Client: The target is the PTS sugar transporter subunit IIB from Lactobacillus.

Target sequence: MAKVPSVFFICGNGLGSSLACQMEADDAFKEAGIDVNSNHDSISAAPSLNADVIVSASNFKSQFDNTQIDPHTQIVYLDNIVDKEEIKKKVLPIVKQIARK

Starting minibinder: NRRKREIIEVIEELEETFESLYFAFYFLNKLIEKYKREGGGGDEEYFRRKLRELKEAIEKDIKRIRELIKEIIENN

Computed backbone of the complex, before any changes:
């Protein structure tokens, strides 16, 4: 059995936006048939997360630059957090690669 | 969160949280439209679970907005 990637959806401190992104991404994961351990949280929780991938919006990049994140965690930035096609293009390849390790 | 912050930082977080609430309502609207279209023939357990998740996120964002506004009002 391949590893189940741990993905956290984080959009600053807002929980509604991170959940909305997670819900679109979960649909994309289901369509692709990939098993993912998906969660959402606020950026204040990011230093304590044990995540393989963090998915966030481009406008929060500077906040992540000022936050200590595990160097093994991959951070993916979306221009439109509810754009399923952007999620498939940017997130799905990374999650698939992690699952095969 | 234990140290006093600049008012501009609080205003920026308020803006972020308001935008977050907008996305929660956006998805709530999508979820409701999907349920109406399917006439309850879809996965009702999935629908109820997503509503519960949205309710919790909306409640936390609203609570945070109220806290941030209070901080601005009292922070002089």
């Amino acid at each position: 059995m391949a590893k189940v990637p741990s993905v956290f959806f984080i959009c600053g401190n807002g929980l509604g936006s991170s959940l909305a992104c997670q819900m679109e991404a979960d649909d994309a994961f289901k369509e692709a048939g990939i098993d993912v351990n998906s969660n959402h949280d606020s950026i204040s929780a990011a230093p304590s997360l044990n995540a393989d991938v963090i998915v966030s919006a481009s406008n929060f990049k500077s906040q992540f630059d000022n936050t200590q994140i595990d160097p093994h965690t991959q951070i993916v930035y979306l221009d439109n957090i509810v754009d399923k096609e952007e999620i498939k293009k940017k997130v799905l390849p990374i999650v698939k690669q992690i699952a095969r390790k | 969160n234990r140290r006093k912050r600049e008012i501009i930082e609080v205003i920026e977080e308020l803006e972020e949280t308001f935008e977050s609430l907008y996305f929660a309502f956006y998805f709530l609207n999508k979820l409701i439209e999907k349920y109406k279209r399917e006439g309850g023939g879809g996965d009702e357990e999935y629908f109820r679970r997503k509503l519960r998740e949205l309710k919790e996120a909306i409640e936390k964002d609203i609570k945070r907005i109220r806290e941030l506004i209070k901080e601005i009002i009292e922070n002089n």

Consultant: Every structure and effect on binding discussed here comes from computer prediction, not measurement.

Client: What happens in the first round, with F27L and K50E in the binder?

Consultant: The pair ranks worse, with no reliable bound structure. Originally, Phe27 in helix 1 rests on target Ala20 and Met23, and Lys50 in helix 2 also meets Met23. Either the lost ring or the reversed charge could be responsible.

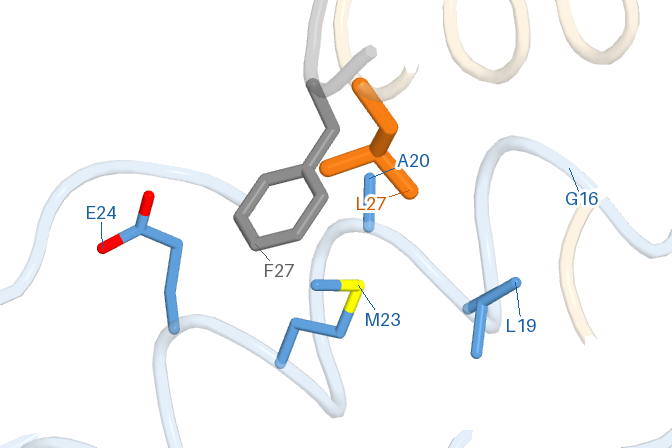
F27L near target Ala20, Met23 and Glu24, with the old side chain gray, the new one orange and target residues blue. Only one of the repeated predictions is pictured each time, with dashes for its possible hydrogen bonds; only those that persist from model to model count as bonds in the text.

Client: What about I11G with F27Y?

Consultant: That ranks better and becomes the best design so far. Tyr27 keeps the ring's contacts with target Ala20 and Met23 and also reaches Glu24. Position 11 has no lasting target contact either way, so tyrosine is the likelier cause, though the edits are not separated.

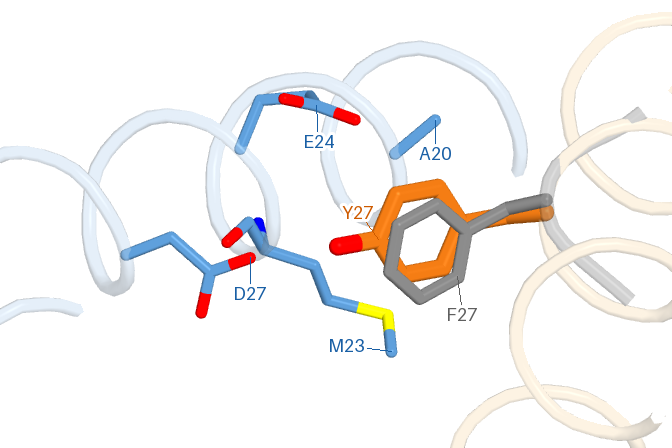
F27Y beside target Ala20, Met23, Glu24 and Asp27.

Client: Building on that, how does L54R fare?

Consultant: It is far inferior by the score. Leu54 in helix 2 lies against target Leu19, and arginine leaves no dependable pose. A long, charged side chain probably suits this greasy spot poorly.

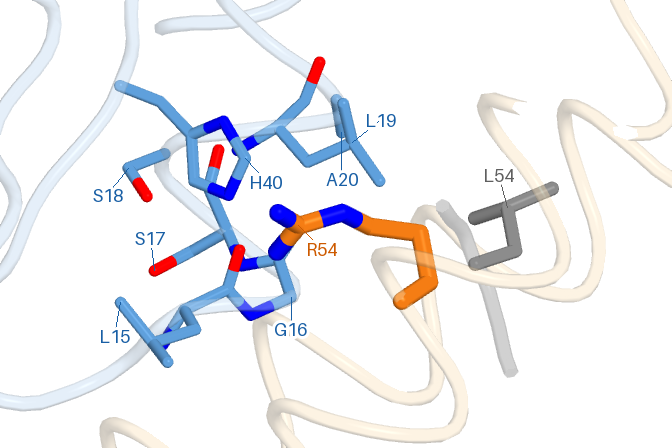
L54R, overlaid on the earlier design's pose, near target Leu15, Gly16 and Leu19.

Client: And E13D with Y27L?

Consultant: This ranks worse, and its placement is uncertain. Binder Glu13 had hydrogen-bonded to target Asn13, while Tyr27 covered target Ala20, Met23 and Glu24. Aspartate has less reach and leucine less surface, but either could account for the drop.

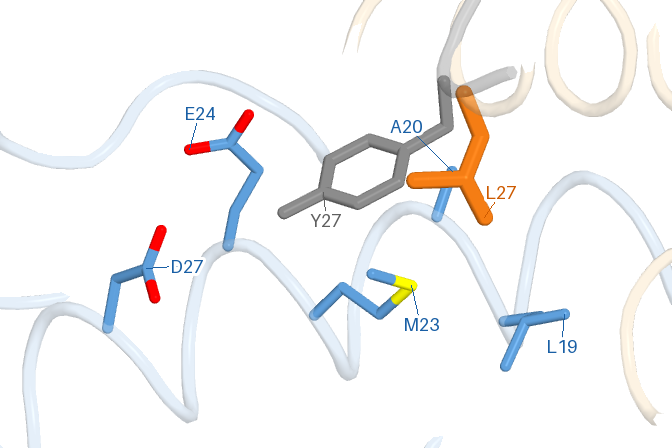
Y27L near target Ala20, Met23 and Glu24.

Client: What does S20L do?

Consultant: It is predicted to be very damaging. Ser20 in helix 1 nestles against target Gly14 and hydrogen-bonds to the backbone of Leu15, Gly16 and Ser17, plus the Ser17 side chain. Leucine gives no convincing complex, presumably because it is bulkier and has no hydroxyl for those bonds.

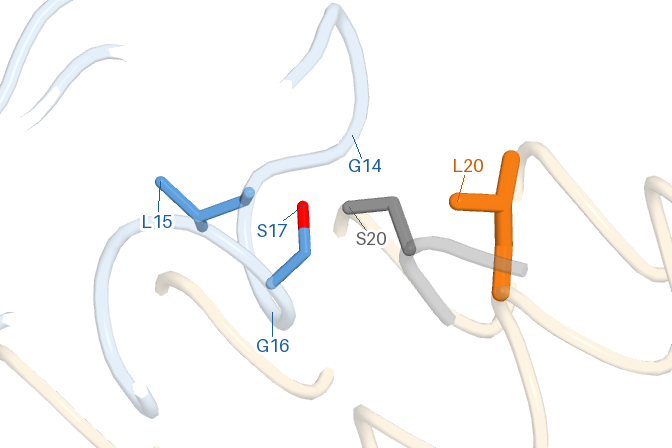
S20L beside target Gly14, Leu15, Gly16 and Ser17.

Client: How about F23V with K50R?

Consultant: Together they rank far better, giving a new best design so far. Arg50 keeps lysine's contact with target Met23 and adds a salt bridge to Asp26. Binder Phe23 had leaned on target Ser17, Ile81 and Val82, whereas valine only grazes Gly16, Ser17 and Ala20.

Elsewhere, binder Glu16 replaces Glu13 in bonding to target Asn13, binder Asp61 meets target Gly14, and binder Ser20 loses its bond to target Leu15. The salt bridge may help, as may a closer fit around the smaller valine, but neither edit can take sole credit.

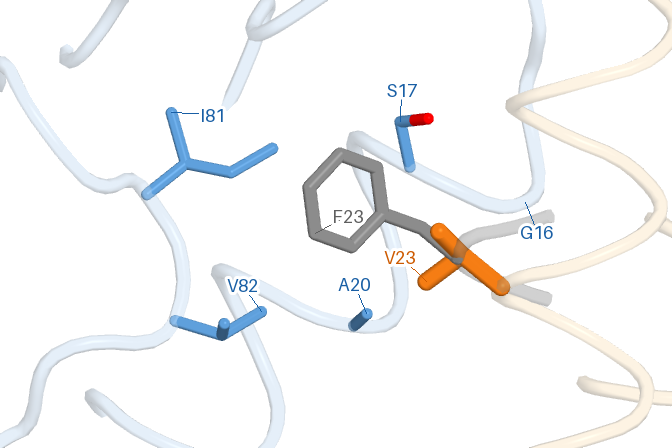
F23V near target Gly16, Ser17, Ala20, Ile81 and Val82.

Client: With those carried forward, what of A24Y?

Consultant: The design ranks much worse and has no trustworthy pose. Ala24 in helix 1 just brushes target Gly16. That light contact might suggest spare room, but the result implies too little for a ring.

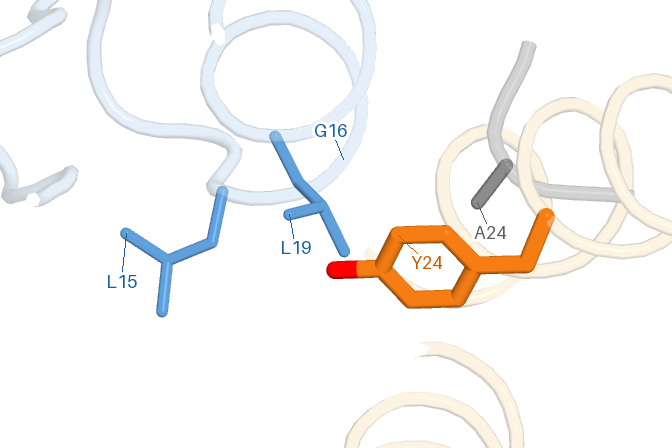
A24Y near target Leu15, Gly16 and Leu19.

Client: Suppose the edits are Y27F and R50L.

Consultant: They are far inferior by the score. Phe27 still touches target Ala20, Met23, Glu24 and Val82, and Leu50 still touches Met23. Gone are the hydrogen bond that Tyr27 makes to target Glu24 in the best design so far and Arg50's salt bridge to Asp26. Packing alone seems not to replace that pair of polar links.

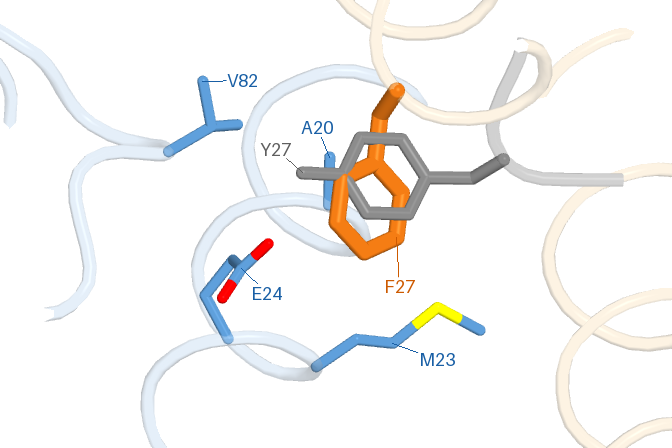
Y27F beside target Ala20, Met23, Glu24 and Val82.

Client: What comes of R50K with D61E?

Consultant: Both keep their charge, yet the pair ranks far worse, with no reliable pose. Arg50 had bridged to target Asp26, and Asp61 in helix 2 had touched target Gly14 and hydrogen-bonded to the Leu15 and Gly16 backbone. Lysine was compatible with a bound pose earlier, which casts suspicion on glutamate's extra length without isolating it.

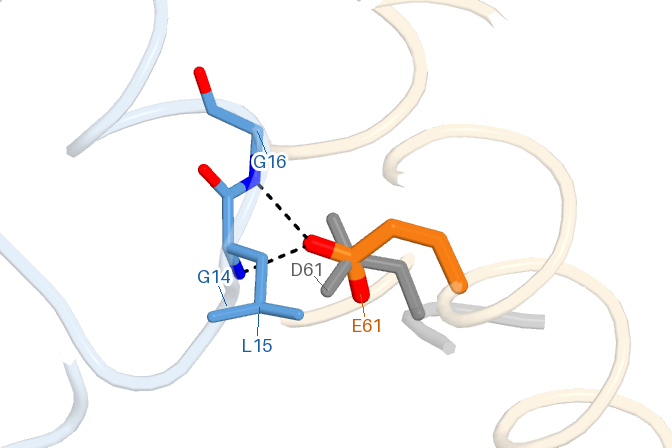
D61E beside target Gly14, Leu15 and Gly16.

Client: And Y27F with K30P?

Consultant: These are predicted to be strongly damaging. Both links to target Glu24 vanish, Tyr27's hydrogen bond and Lys30's salt bridge, as do position 27's contact with target Val82 and Asp61's with Gly14. Proline may also distort helix 1. New bonds from binder Glu16 to target Gln63 and binder Lys34 to target Asp27 do not make up the difference.

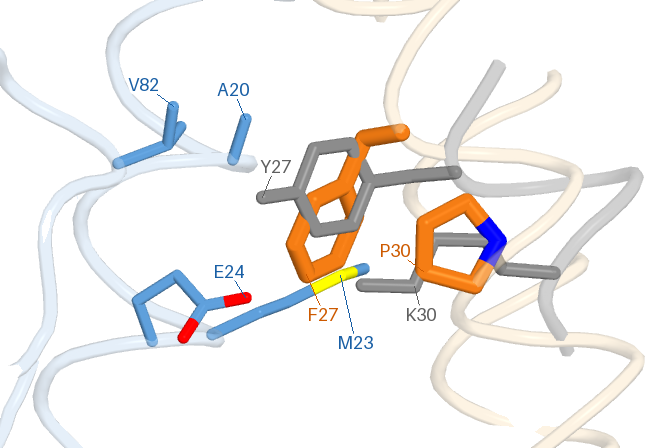
Y27F and K30P with target Ala20, Met23, Glu24 and Val82.

Client: How does R64Y do?

Consultant: It is predicted to be advantageous, and joins the best design so far. Arg64 in helix 2 had no consistent partner, while tyrosine settles against target Asn13. The hydrogen bond to Asn13 also passes from binder Glu16 back to Glu13. The ring probably helps by extending the interface over this target loop.

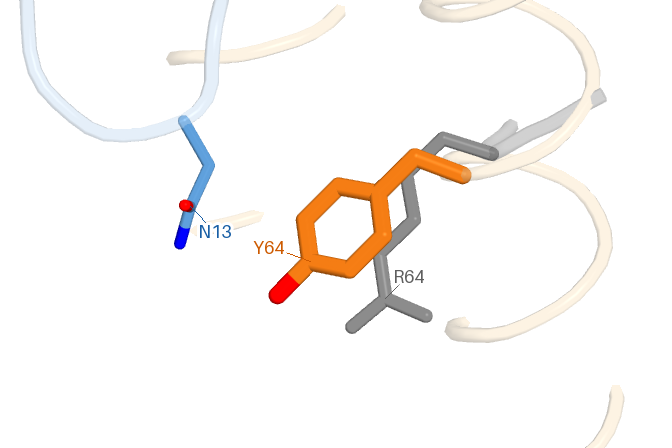
R64Y beside target Asn13.

Client: From there, what about R50A with L54T?

Consultant: That ranks far worse, and the binder's position becomes uncertain. Arg50 had engaged target Met23 and Asp26, and Leu54 had covered Leu19 and Met23. Alanine cannot form the salt bridge and threonine offers less hydrophobic surface, so both may contribute.

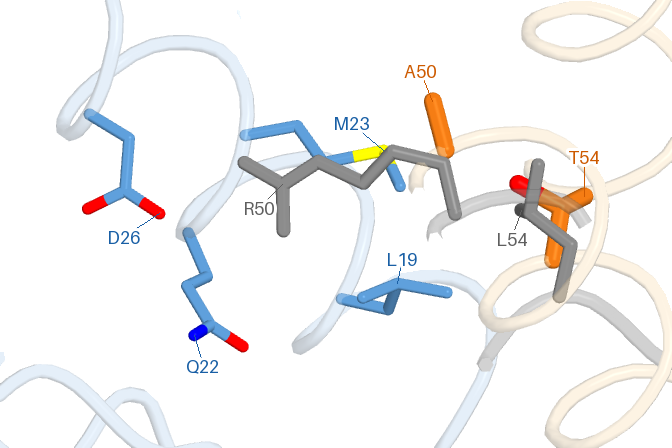
R50A and L54T near target Leu19, Gln22, Met23 and Asp26.

Client: What is the effect of K63E?

Consultant: It is predicted to be tolerated, ranking about the same, and is not kept. Neither side chain at this helix 2 position holds a contact with the target, which likely explains why reversing the charge matters little.

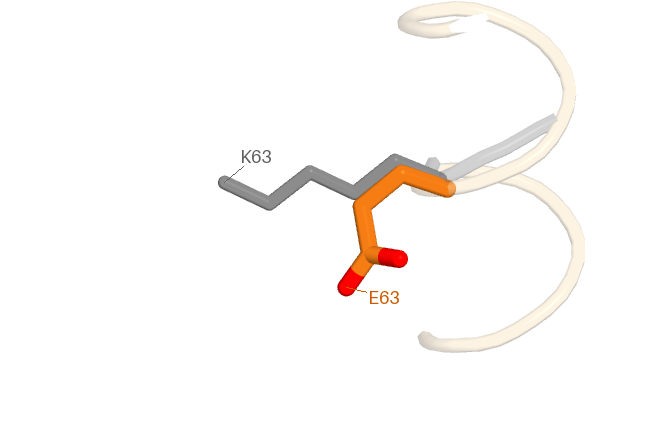
K63E, with no target residue close enough to be drawn.

Client: And A24G with N75V?

Consultant: The ranking is essentially unchanged, so neither is adopted. Ala24 sits against target Gly16 in the best design so far, and glycine only skims it, while binder Asp61 picks up contact with target Leu15. Position 75 stays out of the interface. Position 24 apparently accepts shrinking much more readily than enlarging.

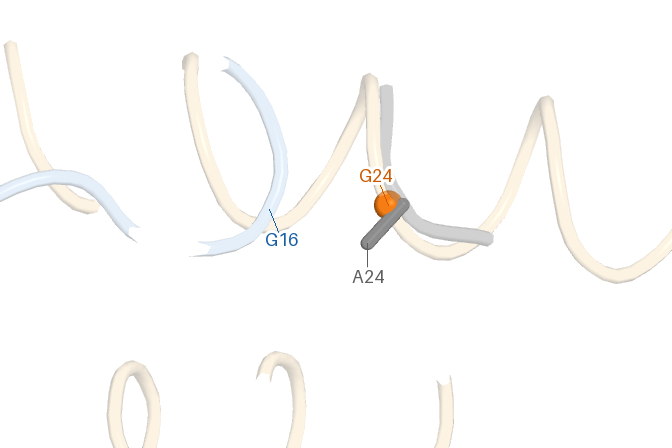
A24G beside target Gly16.

Client: Where does L54Y land?

Consultant: It ranks far worse. Tyrosine touches target Leu19 and Met23 just as leucine does, but binder Lys30 loses its salt bridge to target Glu24, and binder Glu16 gains contact with target Phe60. The ring may shift the binder, though these contacts do not fully explain so large a drop.

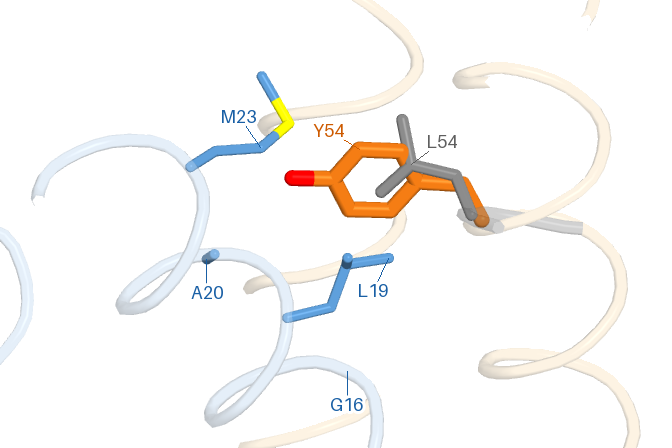
L54Y near target Gly16, Leu19, Ala20 and Met23.

Client: What about L54Q with D61G?

Consultant: The prediction is severe damage, with no credible complex. Polar glutamine replaces the leucine on target Leu19 and Met23, and glycine removes the carboxylate that bonded to the target's Leu15 and Gly16 backbone. Either loss could unseat helix 2.

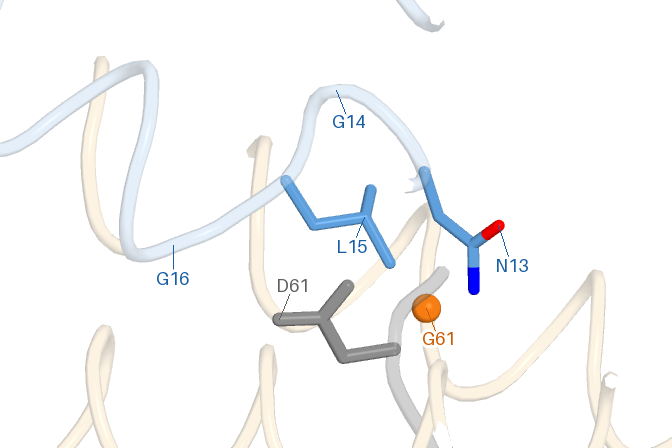
D61G near target Asn13, Gly14, Leu15 and Gly16.

Client: How do Y27N and L54I fare?

Consultant: They are about level by the score and are not carried forward. Ile54 preserves leucine's contacts with target Leu19 and Met23, as suits a similar hydrophobic side chain. Asn27 keeps target Ala20 and Met23 but gives up Val82 and Glu24, hydrogen bond included. So neither the ring nor that bond is indispensable here, and the contacts do not show why the loss costs so little.

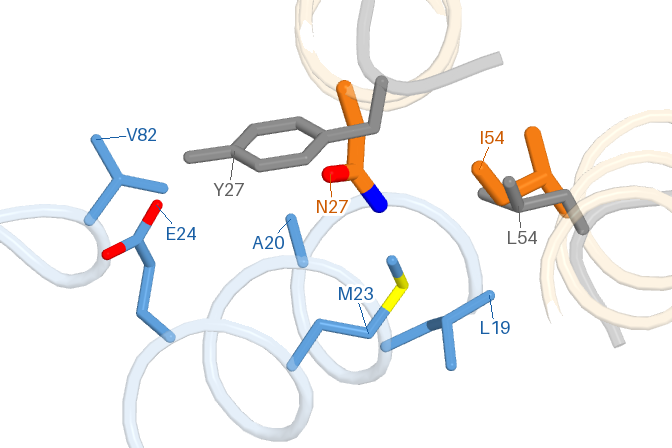
Y27N and L54I with target Leu19, Ala20, Met23, Glu24 and Val82.

Client: And E13R with L54R?

Consultant: The pair ranks far worse, without a dependable pose. Binder Glu13 had bonded to target Asn13, and Leu54 had covered target Leu19 and Met23. L54R was very damaging alone, so this says little about E13R.

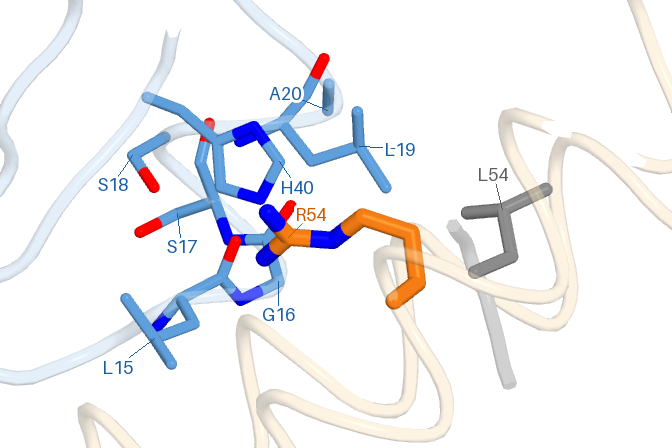
L54R, overlaid on the earlier design's pose, near target Gly16, Leu19 and Ala20.

Client: Which design is best overall?

Consultant: The one carrying I11G, F23V, F27Y, K50R and R64Y. It ranks far better than the start, and its interface is predicted with confidence.

Final sequence: NRRKREIIEVGEELEETFESLYVAFYYLNKLIEKYKREGGGGDEEYFRRRLRELKEAIEKDIKYIRELIKEIIENN

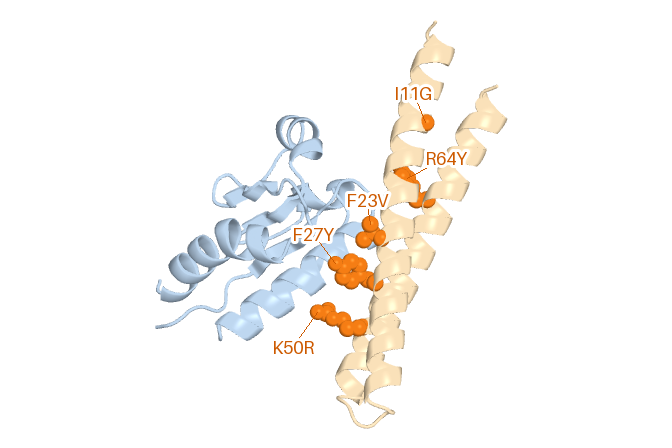
The final complex, with the target pale blue, the binder pale orange and side chains that differ from the start as orange spheres.

Client: So what does this target want from a binder?

Consultant: The predictions favor a close, polar fit around target Gly14 to Ser17. Binder Ser20 and Asp61 hydrogen-bond to the backbone there, with a small residue at 24, alanine or glycine, alongside. Target Leu19 and Met23 call for a medium aliphatic side chain at binder position 54, leucine or apparently isoleucine. Binder Glu53 adds packing on target Leu19, and Ala57 and Lys60 on target Leu15.

Around that core, the favored design pairs Arg50 with target Asp26 and Lys30 with target Glu24, and sets Tyr64 and Glu13 against target Asn13. It has valine at 23 and tyrosine at 27, although asparagine at 27 is tolerated alongside Ile54.

The clearest things to avoid are bulk at 20 or 24 and arginine or tyrosine at 54. Replacing Asp61, removing the positive charge at 50, putting leucine at 27 or introducing proline at 30 also looks unfavorable, though that evidence comes only from paired edits.